# Substitutions in a nanobody designed against a putative Se/S carrier protein

The target was the putative Se/S carrier protein-like domain-containing protein of *Bombilactobacillus mellifer*.

Target sequence: MGNDFGLVVFDSTHAAIQTQTLFEQAQLKNRMLTTPGNLSAGCGLSIYFDLADLAQITRLLQQQQVTYRALYQVHKDGLHSQYQLIKNEVRG

Starting nanobody (the binder), numbered sequentially along the chain: QVQLVESGGGLVQPRGSLRLSCAASGFIDEFYFMSWYRQAPGKEREMVSTIIIRINITNYSDSVKGRFTISRDNAKNTVYLHMNSLKPEDTAVYYCNAYSERGDPWGQGTQVTVSS

Predicted complex (target, then binder):
């Protein structure tokens, strides 16, 4: 049961697409999603990731200098989702 | 940069238990998350467990789920890996790692050997 997962939120459609490509190349579980409204982001795109991959995901994004808005832990409880901030990222 | 020092490794029999410690030279509350990794001879380093510091959420690889527990002691600026039901395939050098705004330091590693 994957009721807990990670979400990377983007301000840029380019960064979101770049990230999905990187995750696919690294064979990391991912899915492009519409950013939940309460997380507010410029482009409205986010990518799901497995929290077990958190360290690998963050290192990959750092190494490739990908700009993203934030990383969240998400807990899904039926119809309701709870979001907890892991990190705000500010590009350089 | 904050330094991490692992300890507590050793030789242990199968089905035994061991506790690893990762002591930080600074406050662990400054980290986004801390992880344990391991590397067996001839294998790539793999993630074992992660703790997200601010929200105290833990994660485990499938190979250790149900047997290992990550925890922390903020007063000692230390993260632990409690290993139970140890198997020969758990034999590896165990490393701790942290991710923060100031870098992502690694410890030097501590050897765990599960024999017989």

All structures and effects on binding described here were computed, and none was measured.

## Round 1: Arg54 to Leu

This round looked at Arg54 to Leu in the binder's CDR2, and the predicted call was reduced binding. The substitution traded a long, positively charged side chain for a hydrophobic one. Neither version could be placed reliably on the target, so no contact explained the drop. The starting design remained the running best.

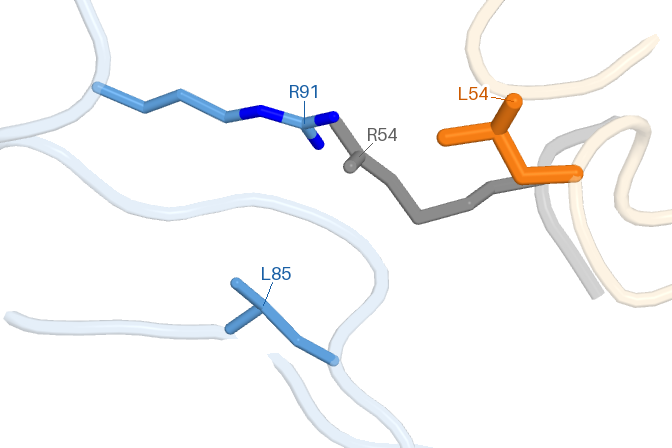
Arg54 to Leu with target Leu85 and Arg91, showing the old side chain in gray, the new one in orange and target residues in blue. Throughout, dashed lines are the polar contacts of just the one model drawn; the text follows the consensus of the predictions, so the two can differ.

## Round 2: Tyr32 to Phe and Ser35 to Asp

Applied together, Tyr32 to Phe and Ser35 to Asp were predicted to disfavor binding. They removed a ring hydroxyl from CDR1 and added a negative charge. The binder's placement stayed uncertain, neither substitution could be singled out, and the pair was dropped.

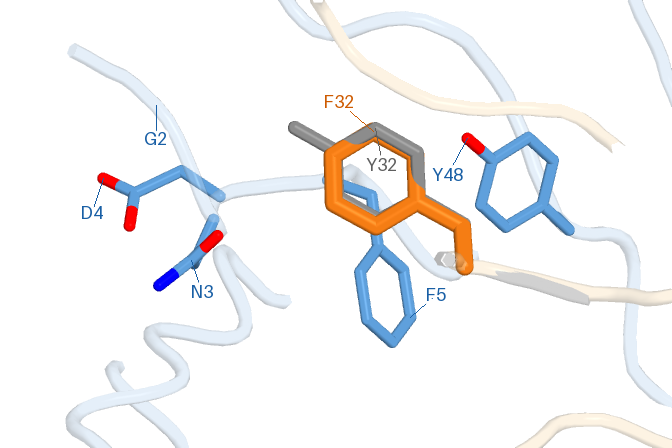
Tyr32 to Phe, with the old binder laid onto the new pose, beside target Asp4, Phe5 and Tyr48.

## Round 3: Ile55 to Tyr

Ile55 to Tyr was an affinity-reducing change in the model. It put a large aromatic ring in place of a branched aliphatic side chain in CDR2. With no dependable pose to inspect, the cause was unclear, and Ile55 stayed.

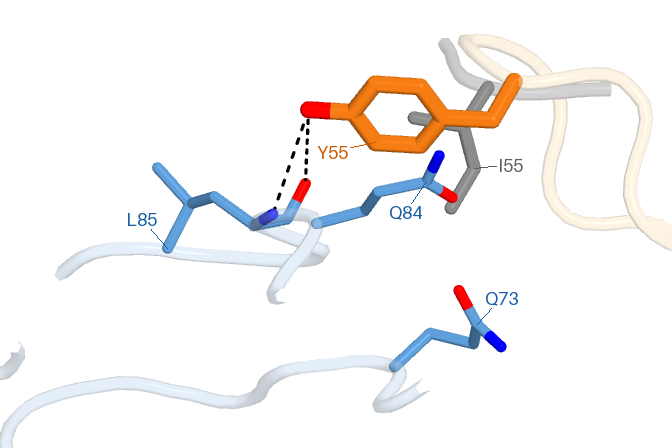
Ile55 to Tyr with target Gln73, Gln84 and Leu85.

## Round 4: Phe33 to His

For Phe33 to His, the prediction was weaker binding. Histidine kept a ring at this CDR1 position, though a smaller and more polar one. The complex was again too uncertain to interpret, and Phe33 was retained.

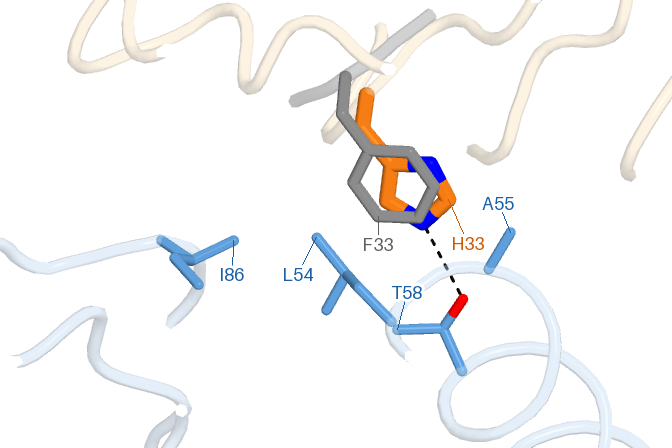
Phe33 to His with target Leu54, Ala55, Thr58 and Ile86.

## Round 5: Tyr32 to Phe and Phe33 to Asp

Made on the running best, Tyr32 to Phe and Phe33 to Asp disfavored predicted binding. Aspartate replaced a hydrophobic ring with a short, charged group, a more drastic change than the loss of the neighboring hydroxyl. No trustworthy pose emerged to apportion the effect, and neither substitution was kept.

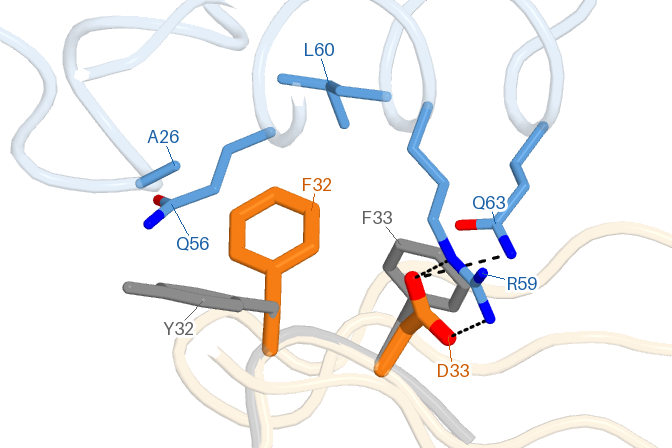
Phe33 to Asp and Tyr32 to Phe, with the old binder laid onto the new pose, near target Gln56, Arg59 and Leu60.

## Round 6: Asn59 to Thr

Asn59 to Thr produced a large gain in predicted affinity. The binder now took up a well-defined position, with Thr59 of CDR2 resting against Leu51 and Ala52 in a target loop. Threonine has a methyl group that asparagine lacks, which probably suited these nonpolar neighbors better than an amide did. This variant became the running best.

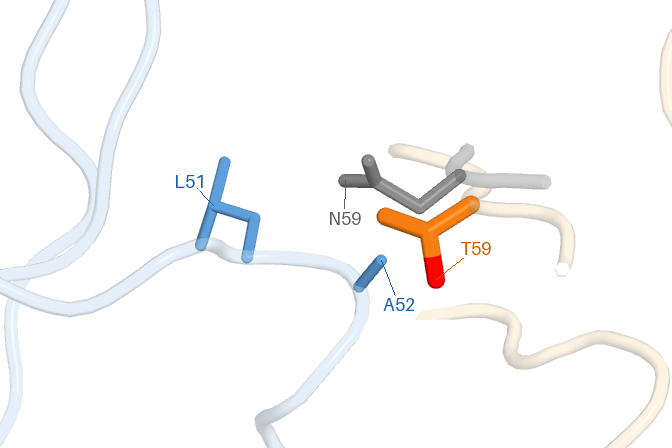
Asn59 to Thr with target Leu51 and Ala52.

## Round 7: Tyr32 to Phe and Glu101 to Asp

This round paired Tyr32 to Phe with Glu101 to Asp, and the predicted call was enhanced binding. Phe32 lay against target Lys87 as the tyrosine had, so that contact did not need the hydroxyl. In CDR3, Glu101 had only grazed target Asn88, and the shorter Asp101 found no consistent partner. The contacts did not explain the gain or divide the credit. Both substitutions were carried forward.

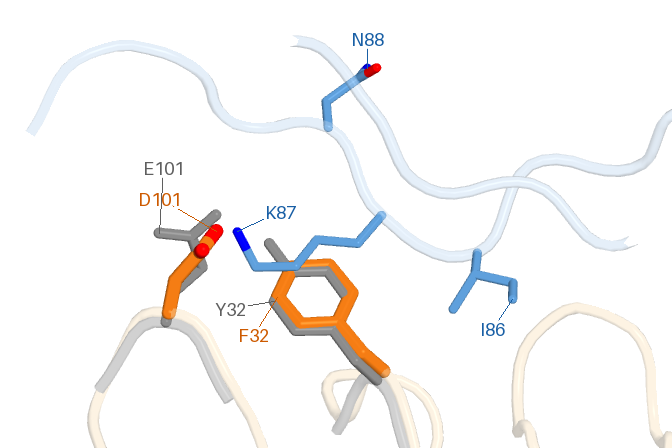
Tyr32 to Phe and Glu101 to Asp with target Ile86, Lys87 and Asn88.

## Round 8: Thr59 to Asn and Arg102 to Tyr

Applied to the running best, Thr59 to Asn and Arg102 to Tyr strongly disfavored binding in the model. The restored asparagine touched target Leu51 but lost Ala52, while binder position 102 in CDR3 made no lasting contact with either side chain. Since round 6 had isolated the benefit of threonine, the reversal was the likelier cause, though Tyr102 may have contributed. Both were discarded.

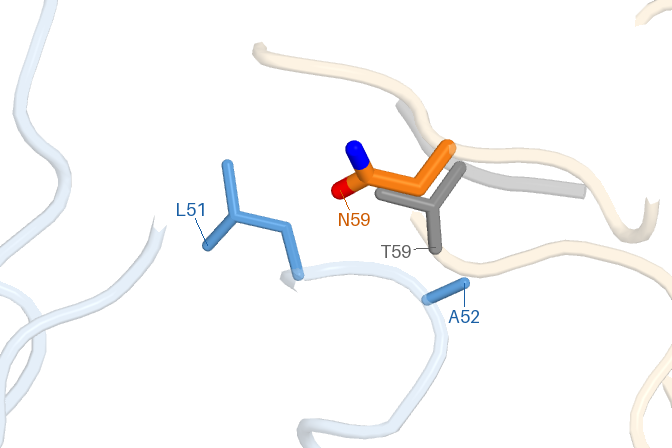
Thr59 to Asn with target Leu51 and Ala52.

## Round 9: Asn97 to Ile

Asn97 to Ile sharply reduced predicted affinity. Asn97, at the base of CDR3, had hydrogen-bonded to Arg59 on a target helix. Isoleucine has no side-chain acceptor and only brushed that arginine, so the missing bond plausibly contributed. Binder Tyr99 also lost touch with target Lys87, and a new contact between binder Tyr37 and target Ala55 did not compensate. Asn97 stayed.

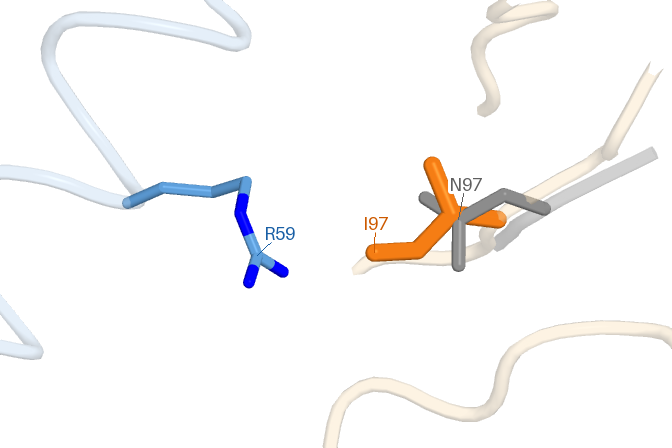
Asn97 to Ile with target Arg59.

## Round 10: Ile55 to Val and Tyr99 to Trp

For Ile55 to Val with Tyr99 to Trp, the predicted call was reduced binding. Ile55 had sat against target Gln73 and Gln84, whereas the shorter valine only skimmed Asp4, Leu51 and Gln73. In CDR3, Trp99 kept the tyrosine's contacts with target Thr58 and Lys87 and added Ile86.

The pose also shifted. Binder Phe32 moved from target Lys87 to Ile86, binder Ile57 moved from target Gln73 to Ala52, and binder Ile52 lost target Ile86. A local gain in contact thus seemed to come at a cost to the overall fit, though either substitution could have caused the shift. Neither was kept.

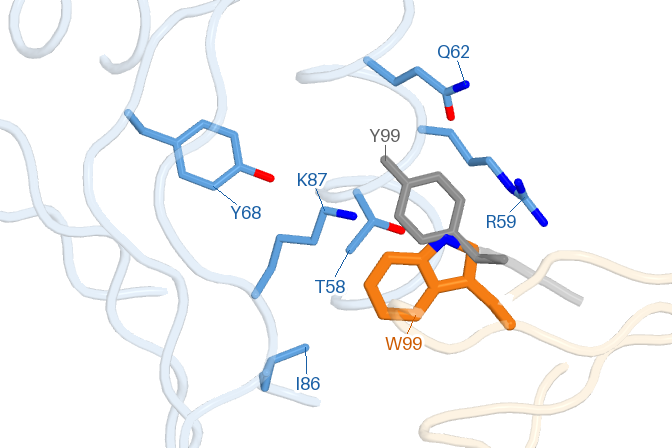
Tyr99 to Trp with target Thr58, Ile86 and Lys87 among its neighbors.

## Round 11: Phe33 to Tyr

Phe33 to Tyr was predicted to disfavor binding heavily. Phe33 had nestled against Leu54, Ala55 and Thr58 on the target helix, and with tyrosine the binder could no longer be placed with confidence. One possible reading was that the added hydroxyl had no room or no hydrogen-bond partner on this largely nonpolar patch. The running best was unchanged.

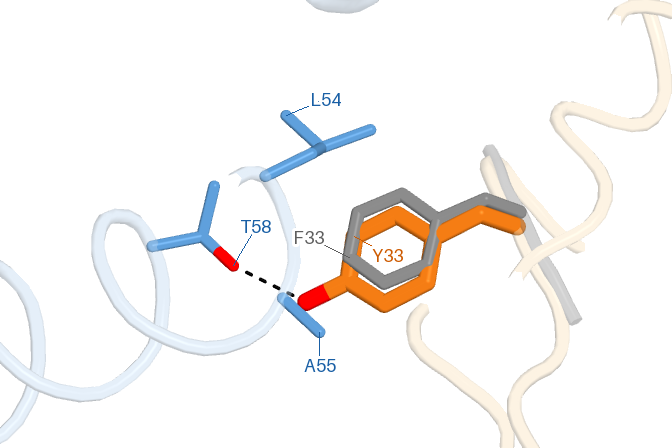
Phe33 to Tyr with target Leu54, Ala55 and Thr58.

## Round 12: Asn97 to Glu

Asn97 to Glu was a strongly affinity-reducing change in the model. Glutamate replaced the hydrogen bond to target Arg59 with a salt bridge, while binder Tyr99 again lost target Lys87. Charge pairing was evidently not enough. The longer side chain may have fitted poorly, or its charge may have been costly to bury. Asn97 was retained.

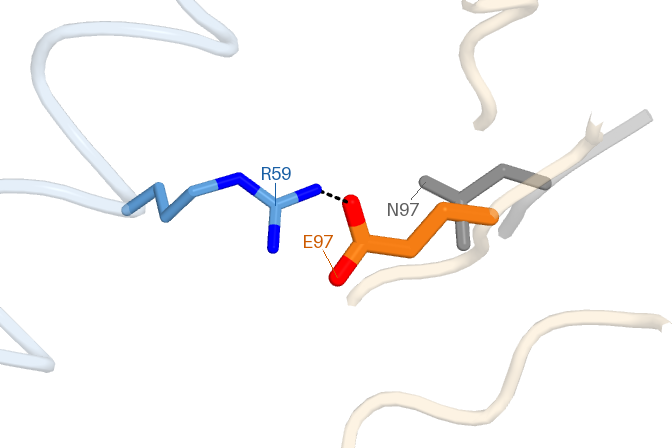
Asn97 to Glu with target Arg59.

## Round 13: Arg54 to Asn

This round looked at Arg54 to Asn, and the prediction was enhanced binding. The arginine had made only glancing contact with Leu85 and Ile86 on a target strand, whereas asparagine hydrogen-bonded to the backbone of both. A short amide can both donate and accept hydrogen bonds, which probably suited this exposed backbone. The leucine of round 1 had offered no such side-chain group. Asn54 joined the running best.

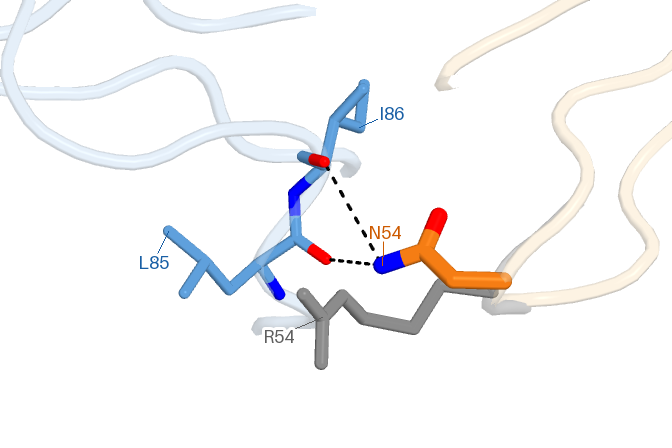
Arg54 to Asn with target Leu85 and Ile86.

## Round 14: Phe33 to Trp and Gly103 to Glu

Applied together, Phe33 to Trp and Gly103 to Glu favored predicted binding. Trp33 kept the contacts with target Leu54, Ala55 and Thr58 and extended to Ile86 and Lys87, spanning helix and strand. Binder Tyr99 gave up Lys87, and position 103 in CDR3 had no stable target contact before or after.

The broader ring was the more visible explanation, but no variant separated the two substitutions. Its fit did suggest that bulk alone had not been tyrosine's problem in round 11. Both were carried forward.

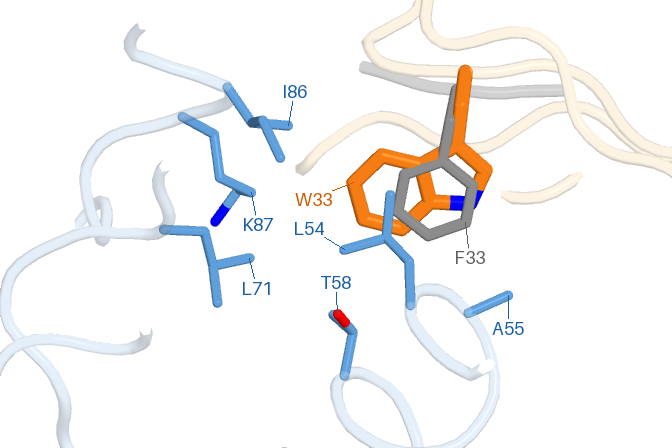
Phe33 to Trp with target Leu54, Ala55, Thr58, Leu71, Ile86 and Lys87.

## Round 15: Asn97 to Tyr

Asn97 to Tyr lowered predicted affinity. Tyrosine still hydrogen-bonded to target Arg59, and binder Tyr99 regained target Lys87, but binder Asp104 lost its salt bridge to Arg59. The large ring may have disturbed the arrangement around that arginine. Together with the isoleucine and glutamate results, this suggested that position 97 needed a small, neutral hydrogen-bonding group, and Asn97 stayed.

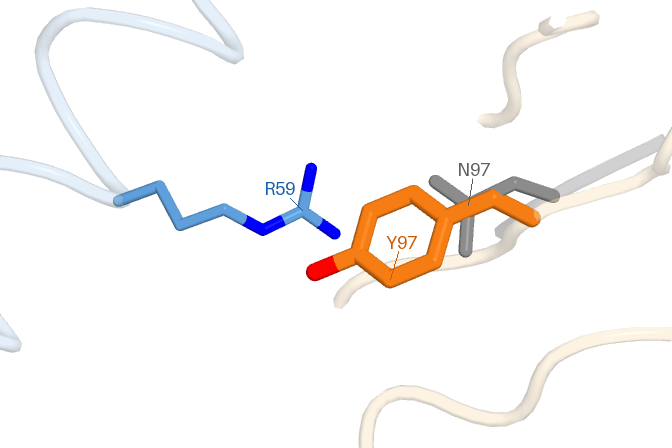
Asn97 to Tyr with target Arg59.

## Round 16: Ile52 to Thr

For Ile52 to Thr, the predicted call was reduced binding. Ile52 in CDR2 had fitted against a hydrophobic cluster of target Leu51, Leu54 and Ile86. The smaller, more polar threonine lost Leu51 and scarcely reached the other two, and binder Ile55 came away from target Gln73. The cluster probably needed the fuller hydrocarbon side chain, and Ile52 was kept.

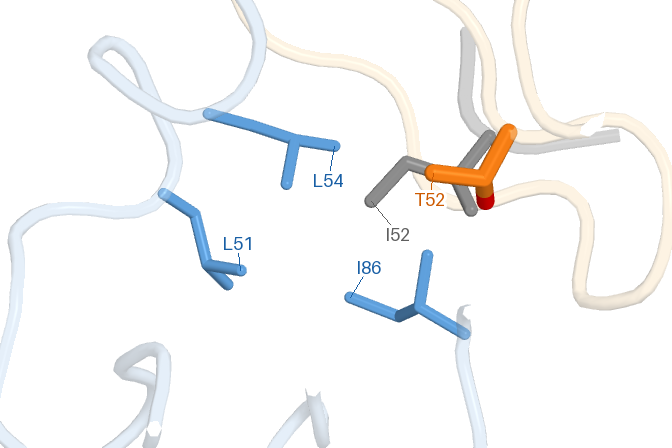
Ile52 to Thr with target Leu51, Leu54 and Ile86.

## Round 17: Tyr99 to Leu

Applied to the running best, Tyr99 to Leu strongly disfavored modelled binding. Tyr99 had lain against target Thr58. Leucine contacted target Lys87 instead, and binder Trp33 lost that lysine. Leucine apparently could not cover the helix as a flat ring did, and it may have unsettled the tryptophan. Tyr99 stayed.

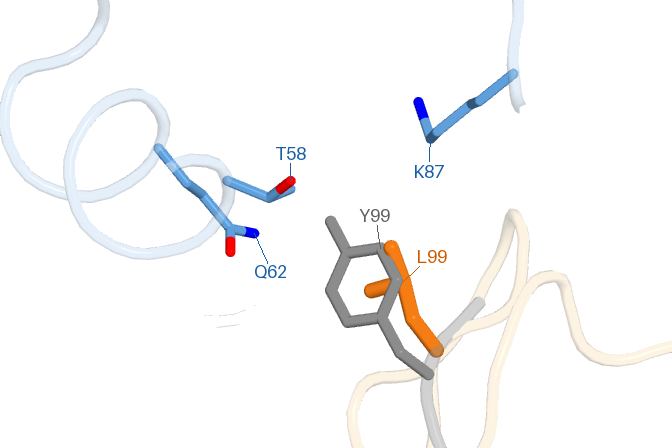
Tyr99 to Leu with target Thr58, Gln62 and Lys87.

## Round 18: Ile55 to Leu and Ile57 to Thr

Ile55 to Leu with Ile57 to Thr was roughly neutral for predicted affinity. In CDR2, Leu55 preserved the contacts with target Gln73 and Gln84, and Thr57 stayed against Gln73 while adding a hydrogen bond to it. Binder Asn54, however, lost its bond to the backbone of target Ile86. The gain and loss may have offset each other, and the pair was not adopted.

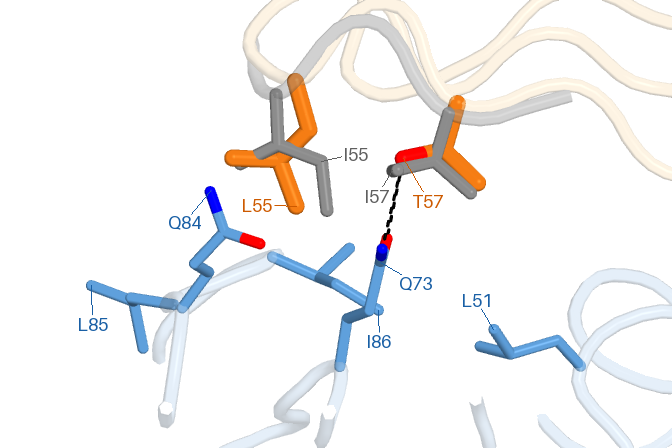
Ile55 to Leu and Ile57 to Thr with target Leu51, Gln73, Gln84, Leu85 and Ile86.

## The final design and what this target wants

The best design overall came from round 14. It carried Tyr32 to Phe, Phe33 to Trp, Arg54 to Asn, Asn59 to Thr, Glu101 to Asp and Gly103 to Glu. Its interface was confidently modelled, and its predicted binding was far better than the starting design's.

Final sequence: QVQLVESGGGLVQPRGSLRLSCAASGFIDEFFWMSWYRQAPGKEREMVSTIIININITTYSDSVKGRFTISRDNAKNTVYLHMNSLKPEDTAVYYCNAYSDREDPWGQGTQVTVSS

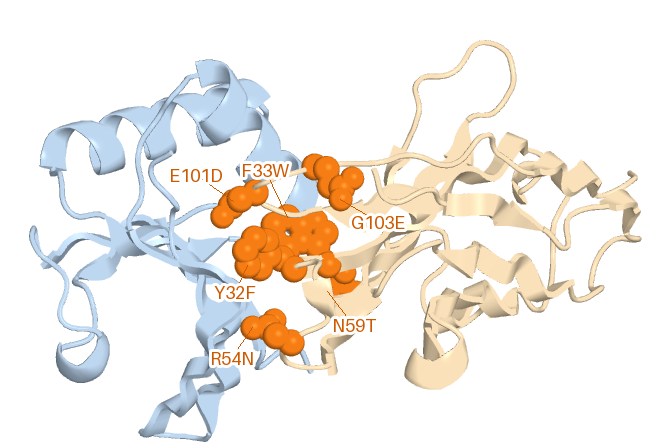
The whole final complex, with the target in pale blue, the binder in pale orange and side chains that differ from the start as orange spheres.

The predictions favored nonpolar cover for the target's Leu51, Ala52, Leu54, Ala55 and Ile86. On the binder, that meant threonine at 59, the clearest single gain, along with isoleucine at 52 and phenylalanine or tryptophan at 33. Framework Met47 also met target Ala52. Binder Tyr99 covered target Thr58, Phe32 lay against target Lys87, and Ile55 and Ile57 rested on target Gln73, where leucine and threonine were tolerated as a pair.

For polar contacts, the predictions favored short, neutral amides: binder Asn54 for the backbone of target Leu85 and Ile86, and binder Asn97 for target Arg59. That arginine also made a hydrogen bond with framework Tyr37 and a salt bridge with binder Asp104. In the final model, binder Asp101 formed a salt bridge with target Lys87 and touched Val90, although neither contact had been steady when it was introduced.

The predictions argued against tyrosine at binder position 33, threonine at 52, asparagine at 59, leucine at 99, and isoleucine, glutamate or tyrosine at 97. They also gave no reason to prize a new salt bridge or hydrogen bond when it came at the expense of neighboring contacts.